The target is the sulfur reduction protein DsrE from Gammaproteobacteria.

Target sequence: MTISNTKKDILVFAISDHAEAMRVAAGLTIFGHRVSCIFVDRHIEENAETIENAELLELCEIEPLSILDDANMQQIDQVQFRAELDKSNHILTI

Starting minibinder sequence: MSLSKDIIIDIIDGLPTAKVKDPELSEEDNIKLIGLLAAATGAATKSKSKIVKIINKEKFDKLFKYLKKLAKKHGKKKVKRVLKRMLQ

Predicted starting complex, target first:
Amino acid sequence: MTISNTKKDILVFAISDHAEAMRVAAGLTIFGHRVSCIFVDRHIEENAETIENAELLELCEIEPLSILDDANMQQIDQVQFRAELDKSNHILTI
Amino acid sequence: MSLSKDIIIDIIDGLPTAKVKDPELSEEDNIKLIGLLAAATGAATKSKSKIVKIINKEKFDKLFKYLKKLAKKHGKKKVKRVLKRMLQ
């Protein structure tokens, strides 16, 4: 049997609550959507929840993205950032 | 949170209705994973709350816990492959 849904390109901006942003991004992938997760203004919070949720992102094949230079994230430039925005059907800020 | 009610409904509309067993998992693992996927996606469509509660935390926490268990048992690469095929 096949999954029947309207697949969306969803962009999650991780701003206020990184662990929740990561959890939501993984969850939206479970719904069958294509999900990007951008950490906008700071490095990933370091706590038990974000460590666990980084593993979830990996299993869902969601690479954490940022404009920042960080070993735990793929750095993107302004052109790539604009491309993620233009591609998305929905933007969630968490 | 910046989601409106209309965006939330659009995102969760058309959720998956069925999963196919994967030959790389045992019968028991397939049944458990498919059941958890169905429970997580079915429960989320009935949520009436903010985006956080649209993704039913209880059902998704159970699913995520099981995915981590499968990753320990089979390795992350195999679980990524299985999950990708089940969700395509």

All structures and binding effects described here are predicted by computation rather than measured in a laboratory.

## Mutant 1: position 14

Binder glycine 14, which grazes target Ser4, Asn5 and Thr6, changes to asparagine. The modelled interaction gets weaker than that of the starting design, which remains the reference. No reliable bound arrangement emerges, so the cause is uncertain; a side chain may fit poorly here.

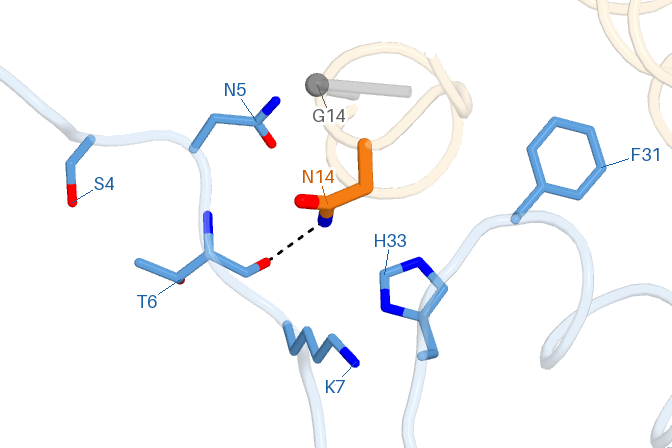
Glycine 14 (gray) to asparagine (orange), with target residues including Ser4, Asn5 and Thr6 in blue. Here and below, any dashes link polar atoms that lie close in one sampled model; the description keeps to bonds found in a majority of the models.

## Mutant 2: position 68

The swap is lysine 68 to glutamate, in binder helix 3. The lysine forms a salt bridge with target Glu52 and rests against Leu56. The change is predicted to be very harmful. The mutant cannot be placed with confidence, but repulsion between the glutamates is a plausible cause.

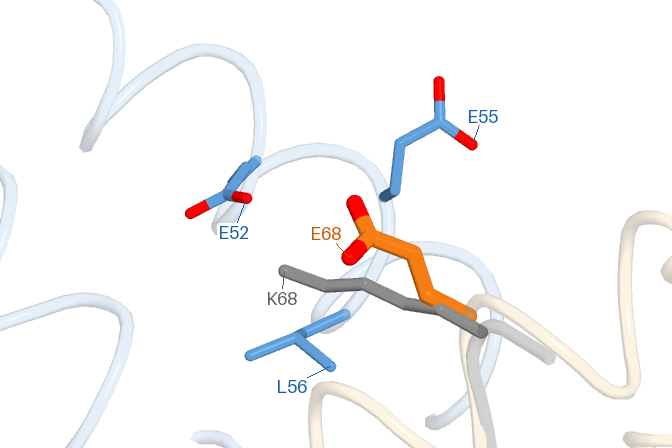
Lysine 68 to glutamate, beside target Glu52, Glu55 and Leu56.

## Mutant 3: positions 11 and 44

Two binder swaps come together: isoleucine 11 to leucine and alanine 44 to leucine. Ile11 makes a backbone hydrogen bond to target His33, and Ala44 touches target Phe31. The modelled interaction weakens. Without a dependable structure, neither swap can be singled out.

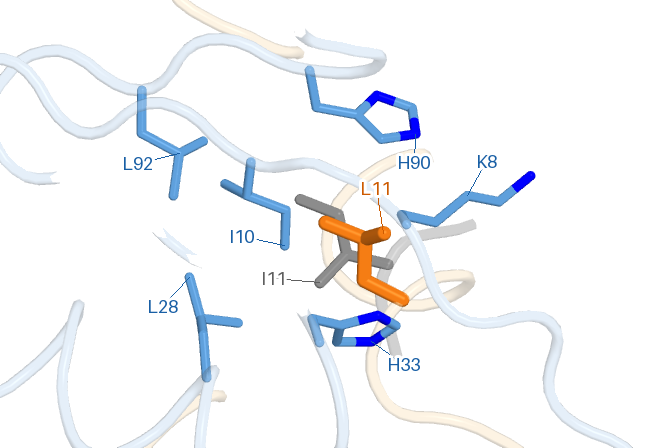
Isoleucine 11 to leucine, near target Ile10, Leu28 and His33.

## Mutant 4: position 76

In binder helix 4, lysine 76 changes to isoleucine. The lysine lies along target Glu55, Glu58 and Leu59, pairing its charge with Glu58. This swap is predicted to be harmful. The new contacts are uncertain, though isoleucine cannot keep the salt bridge, which may explain the loss.

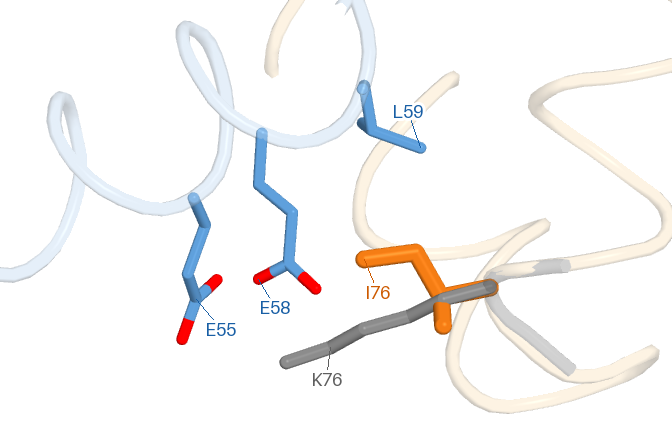
Lysine 76 to isoleucine, with target Glu55, Glu58 and Leu59.

## Mutant 5: positions 68 and 87

This mutant changes binder lysine 68 to arginine and leucine 87 to isoleucine. Lys68 meets target Glu52 and Leu56, while Leu87 touches target Ile30. The modelled interaction gets stronger, and the mutant becomes the reference.

Arg68 keeps the salt bridge and lies against target Glu52 and Glu55; Ile87 meets target Thr29. Elsewhere, binder Lys84 gains a salt bridge to target Glu61, and binder Ile11 and Lys57 reach target Leu28 and Arg23 respectively, although binder Leu3 leaves target Leu92. Preserving charge and hydrophobicity while altering shape may let the helices settle better, but the credit belongs to the pair.

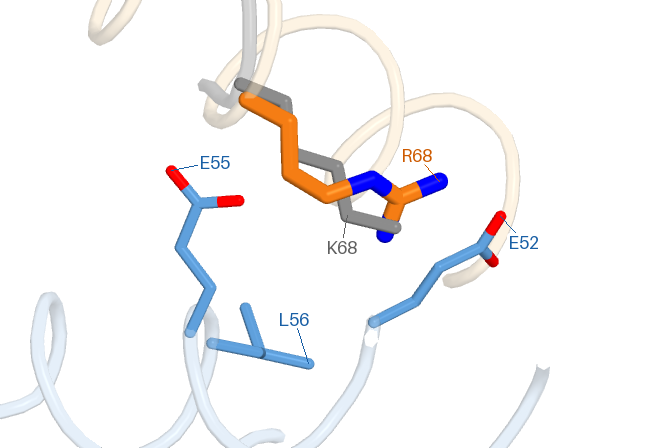
Lysine 68 to arginine, beside target Glu52, Glu55 and Leu56.

## Mutant 6: position 1

Binder methionine 1, in faint contact with target Thr93, changes to glutamine. The swap is predicted to be very helpful and joins the previous two in a new reference. Gln1 only brushes target Leu92 and Thr93, and binder Arg68 loses its packing against target Glu52 while keeping the salt bridge. A polar residue may suit the chain end, but the contacts do not explain so large a gain.

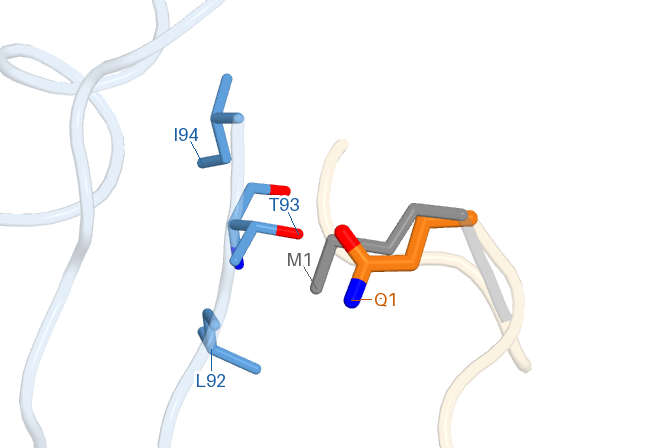
Methionine 1 to glutamine, near target Leu92, Thr93 and Ile94.

## Mutant 7: position 56

In a binder loop, asparagine 56, which skims target Arg23, changes to phenylalanine. The modelled interaction gets much weaker. The ring reaches target Val24, Gly27 and Phe31, but binder Asp10 and Leu15 lose backbone hydrogen bonds to target His33 and Phe31. Binder Ile55 already covers that patch, so the ring probably crowds its neighbours out of position.

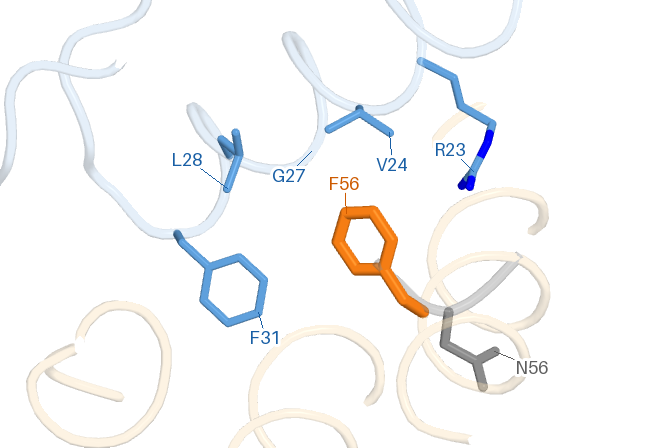
Asparagine 56 to phenylalanine, with target Arg23, Val24, Gly27 and Phe31.

## Mutant 8: positions 4 and 77

The binder swaps are serine 4 to aspartate and lysine 77 to glutamate; neither original residue touches the target consistently. Together they are predicted to be very harmful. Their replacements make no lasting contact either. Added negative charge may be unfavorable near the target's many glutamates.

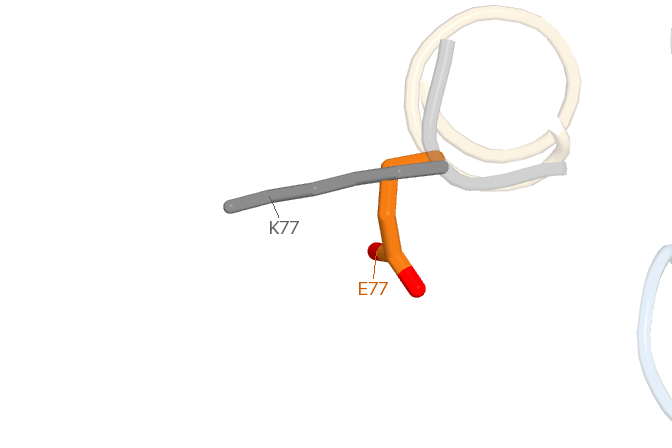
Lysine 77 to glutamate, with no target residue near enough to draw.

## Mutant 9: positions 11 and 83

Here binder isoleucine 11 changes to leucine and leucine 83 to isoleucine. Ile11 contacts target Leu28, Phe31 and His33, and Leu83 sits against target Ile30. A much weaker modelled interaction results. Leu11 keeps the His33 hydrogen bond but shifts to target Ile10, while Ile83 moves to target Leu59. Binder Asp10 and Leu15 lose their backbone hydrogen bonds, suggesting that altered branching disturbs the wider fit.

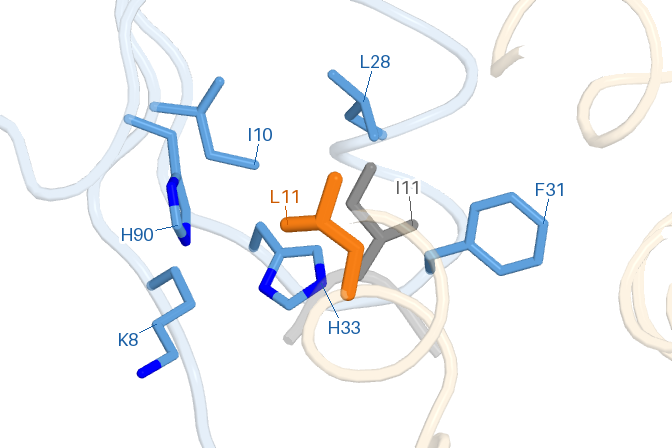
Isoleucine 11 to leucine, among target Ile10, Leu28, Phe31 and His33.

## Mutant 10: positions 52 and 83

Binder valine 52 changes to leucine, and leucine 83 to tryptophan. Val52 lightly touches target Glu20 and Arg23; Leu83 meets target Ile30. The combination is predicted to do considerable harm. Leu52 rests on target Glu20 and Trp83 retains Ile30, but binder Leu37 and Leu63 lose Ile30, and binder Thr41 loses target Phe31. The bulky ring may displace them, though its effect is not isolated.

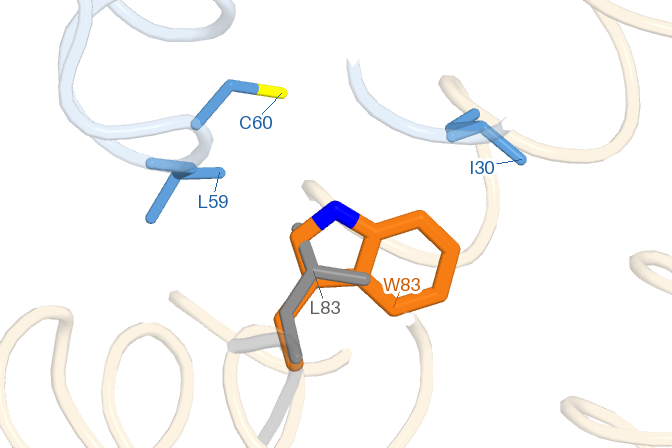
Leucine 83 to tryptophan, beside target Ile30, Leu59 and Cys60.

## Mutant 11: position 4

Binder serine 4, a loop residue without a stable target partner, changes to aspartate alone. The modelled interaction weakens sharply, so this swap could account for mutant 8. Asp4 also finds no partner; long-range repulsion or an altered loop is possible, but the contacts show no cause.

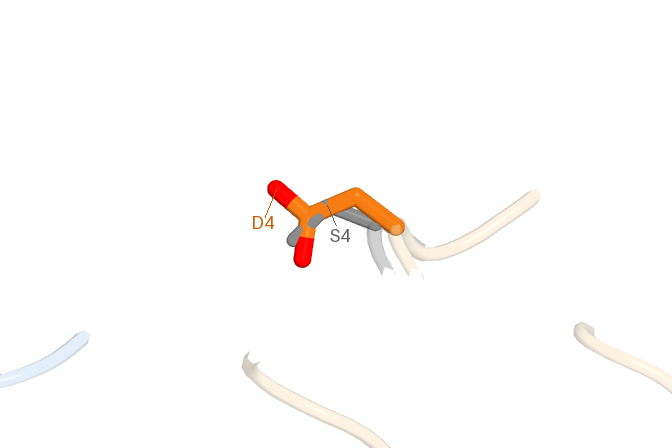
Serine 4 to aspartate, with no target residue within drawing range.

## Mutant 12: position 83

The only swap is binder leucine 83 to isoleucine, at a contact with target Ile30. It is predicted to be very harmful even with binder Ile11 intact. Ile83 again turns to target Leu59, and binder Leu37 also loses Ile30. Branching close to the backbone seems to spoil this hydrophobic cluster.

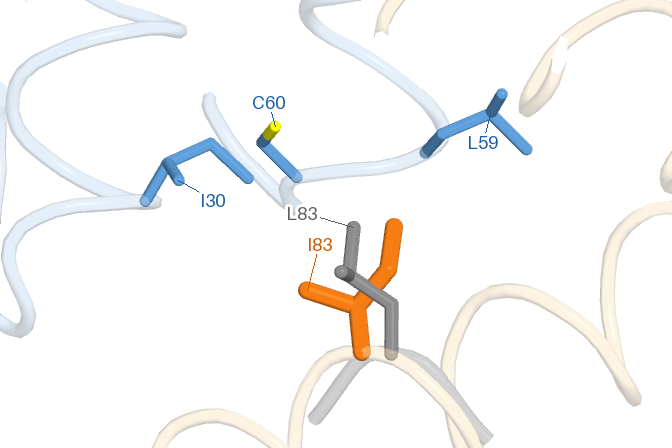
Leucine 83 to isoleucine, with target Ile30, Leu59 and Cys60.

## Mutant 13: positions 4 and 84

Serine 4 to aspartate is now paired with lysine 84 to arginine. Binder Ser4 has no persistent contact, whereas Lys84 forms a salt bridge with target Glu61. The modelled interaction gets weaker. Arg84 keeps the bridge and Asp4 remains unpartnered. The loss is milder than with Asp4 alone, so arginine may partly compensate.

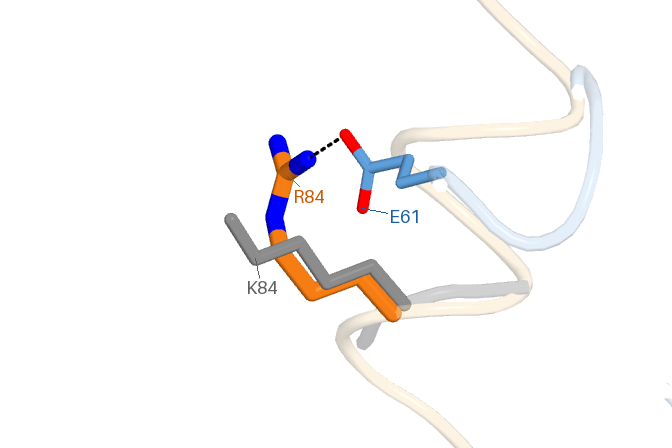
Lysine 84 to arginine, beside target Glu61.

## Mutant 14: positions 10 and 37

Binder aspartate 10 changes to glutamate, and leucine 37 to isoleucine. Asp10 lies against target Lys8 and His90 and hydrogen-bonds to His33 and His90; Leu37 touches target Ile30. The predicted harm is large. Glu10 trades those contacts for a salt bridge with Lys8, and Ile37 scarcely reaches Ile30. Binder Ile11 and Ile87 also lose backbone hydrogen bonds. The longer acid probably disrupts a closely spaced polar network.

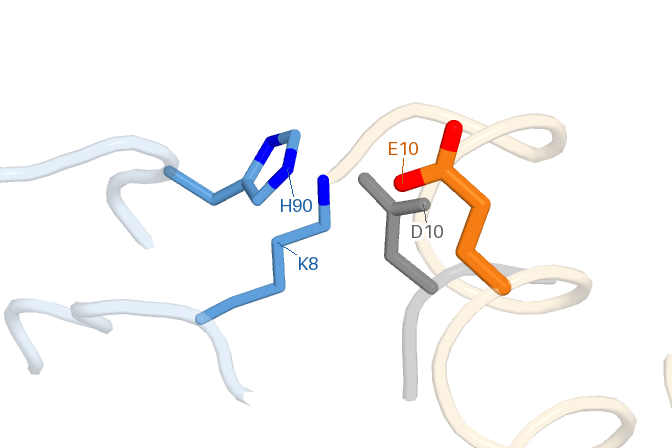
Aspartate 10 to glutamate, with target Lys8 and His90.

## Mutant 15: positions 67 and 88

The binder swaps are leucine 67 to histidine and glutamine 88 to arginine. The original residues just brush target Leu59 and Lys7 respectively. The modelled interaction becomes far weaker. No trustworthy complex emerges, leaving the cause unresolved.

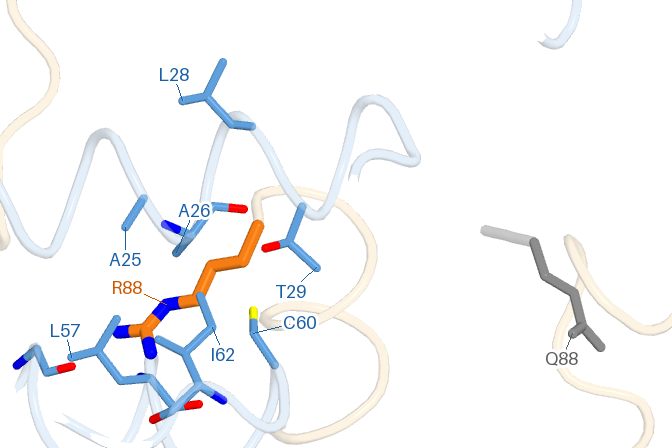
Glutamine 88 to arginine, overlaid on the reference pose near target Ala26, Thr29, Leu57 and Cys60.

## Mutant 16: position 37

Leucine 37 in binder helix 2, which leans on target Ile30, changes to isoleucine alone. The swap is predicted to be harmful. Ile37 makes only marginal contact with Ile30, probably loosening the cluster despite new packing elsewhere. The greater loss in mutant 14 suggests that Glu10 carries its own cost.

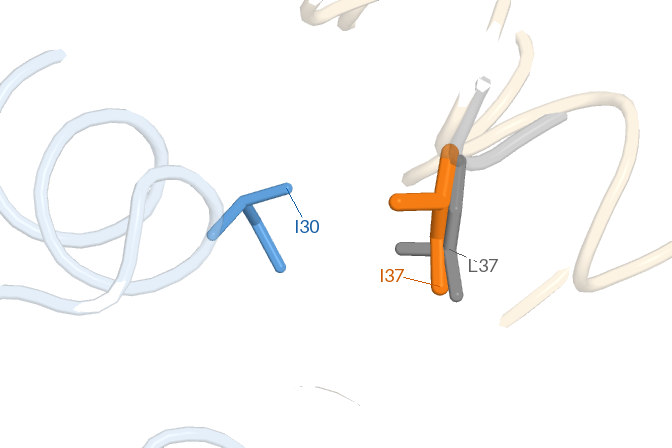
Leucine 37 to isoleucine, beside target Ile30.

## What the predictions favor

The best design is mutant 6, carrying Gln1, Arg68 and Ile87, with a modelled interaction much stronger than at the start.

Final sequence: QSLSKDIIIDIIDGLPTAKVKDPELSEEDNIKLIGLLAAATGAATKSKSKIVKIINKEKFDKLFKYLRKLAKKHGKKKVKRVLKRMIQ

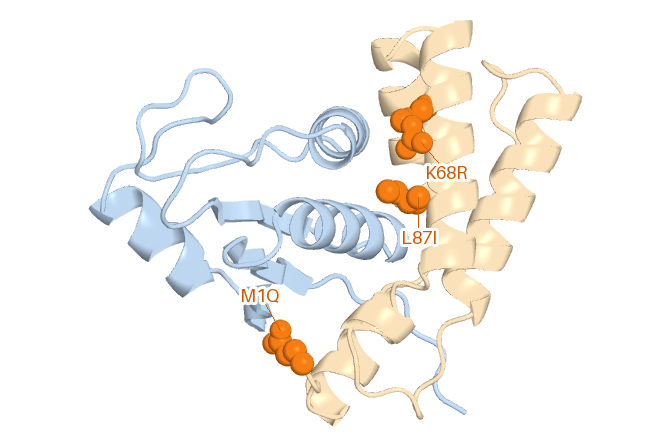
The final complex, with the target pale blue, the binder pale orange and side chains differing from the start as orange spheres.

The predictions favor closely fitted hydrophobic side chains around target Ile30 and Phe31. Binder Leu37, Phe60, Leu63 and Leu83 surround the first, while Ile11, Leu15, Ile54 and Ile55 help cover the second. Leucine is preferred to isoleucine at binder positions 37 and 83, and mutants with an aromatic ring at 56 or 83 fare badly.

Around this core, they favor long, positive side chains at binder positions 68, 76, 80 and 84, facing target Glu52, Glu58 and Glu61. They also favor a short aspartate at binder position 10, intact backbone hydrogen bonds to target Phe31 and His33, glycine over asparagine at 14, and glutamine over methionine at 1. They disfavor negative charge at binder positions 4 and 68, and new contacts gained at the expense of the existing packing and hydrogen bonds.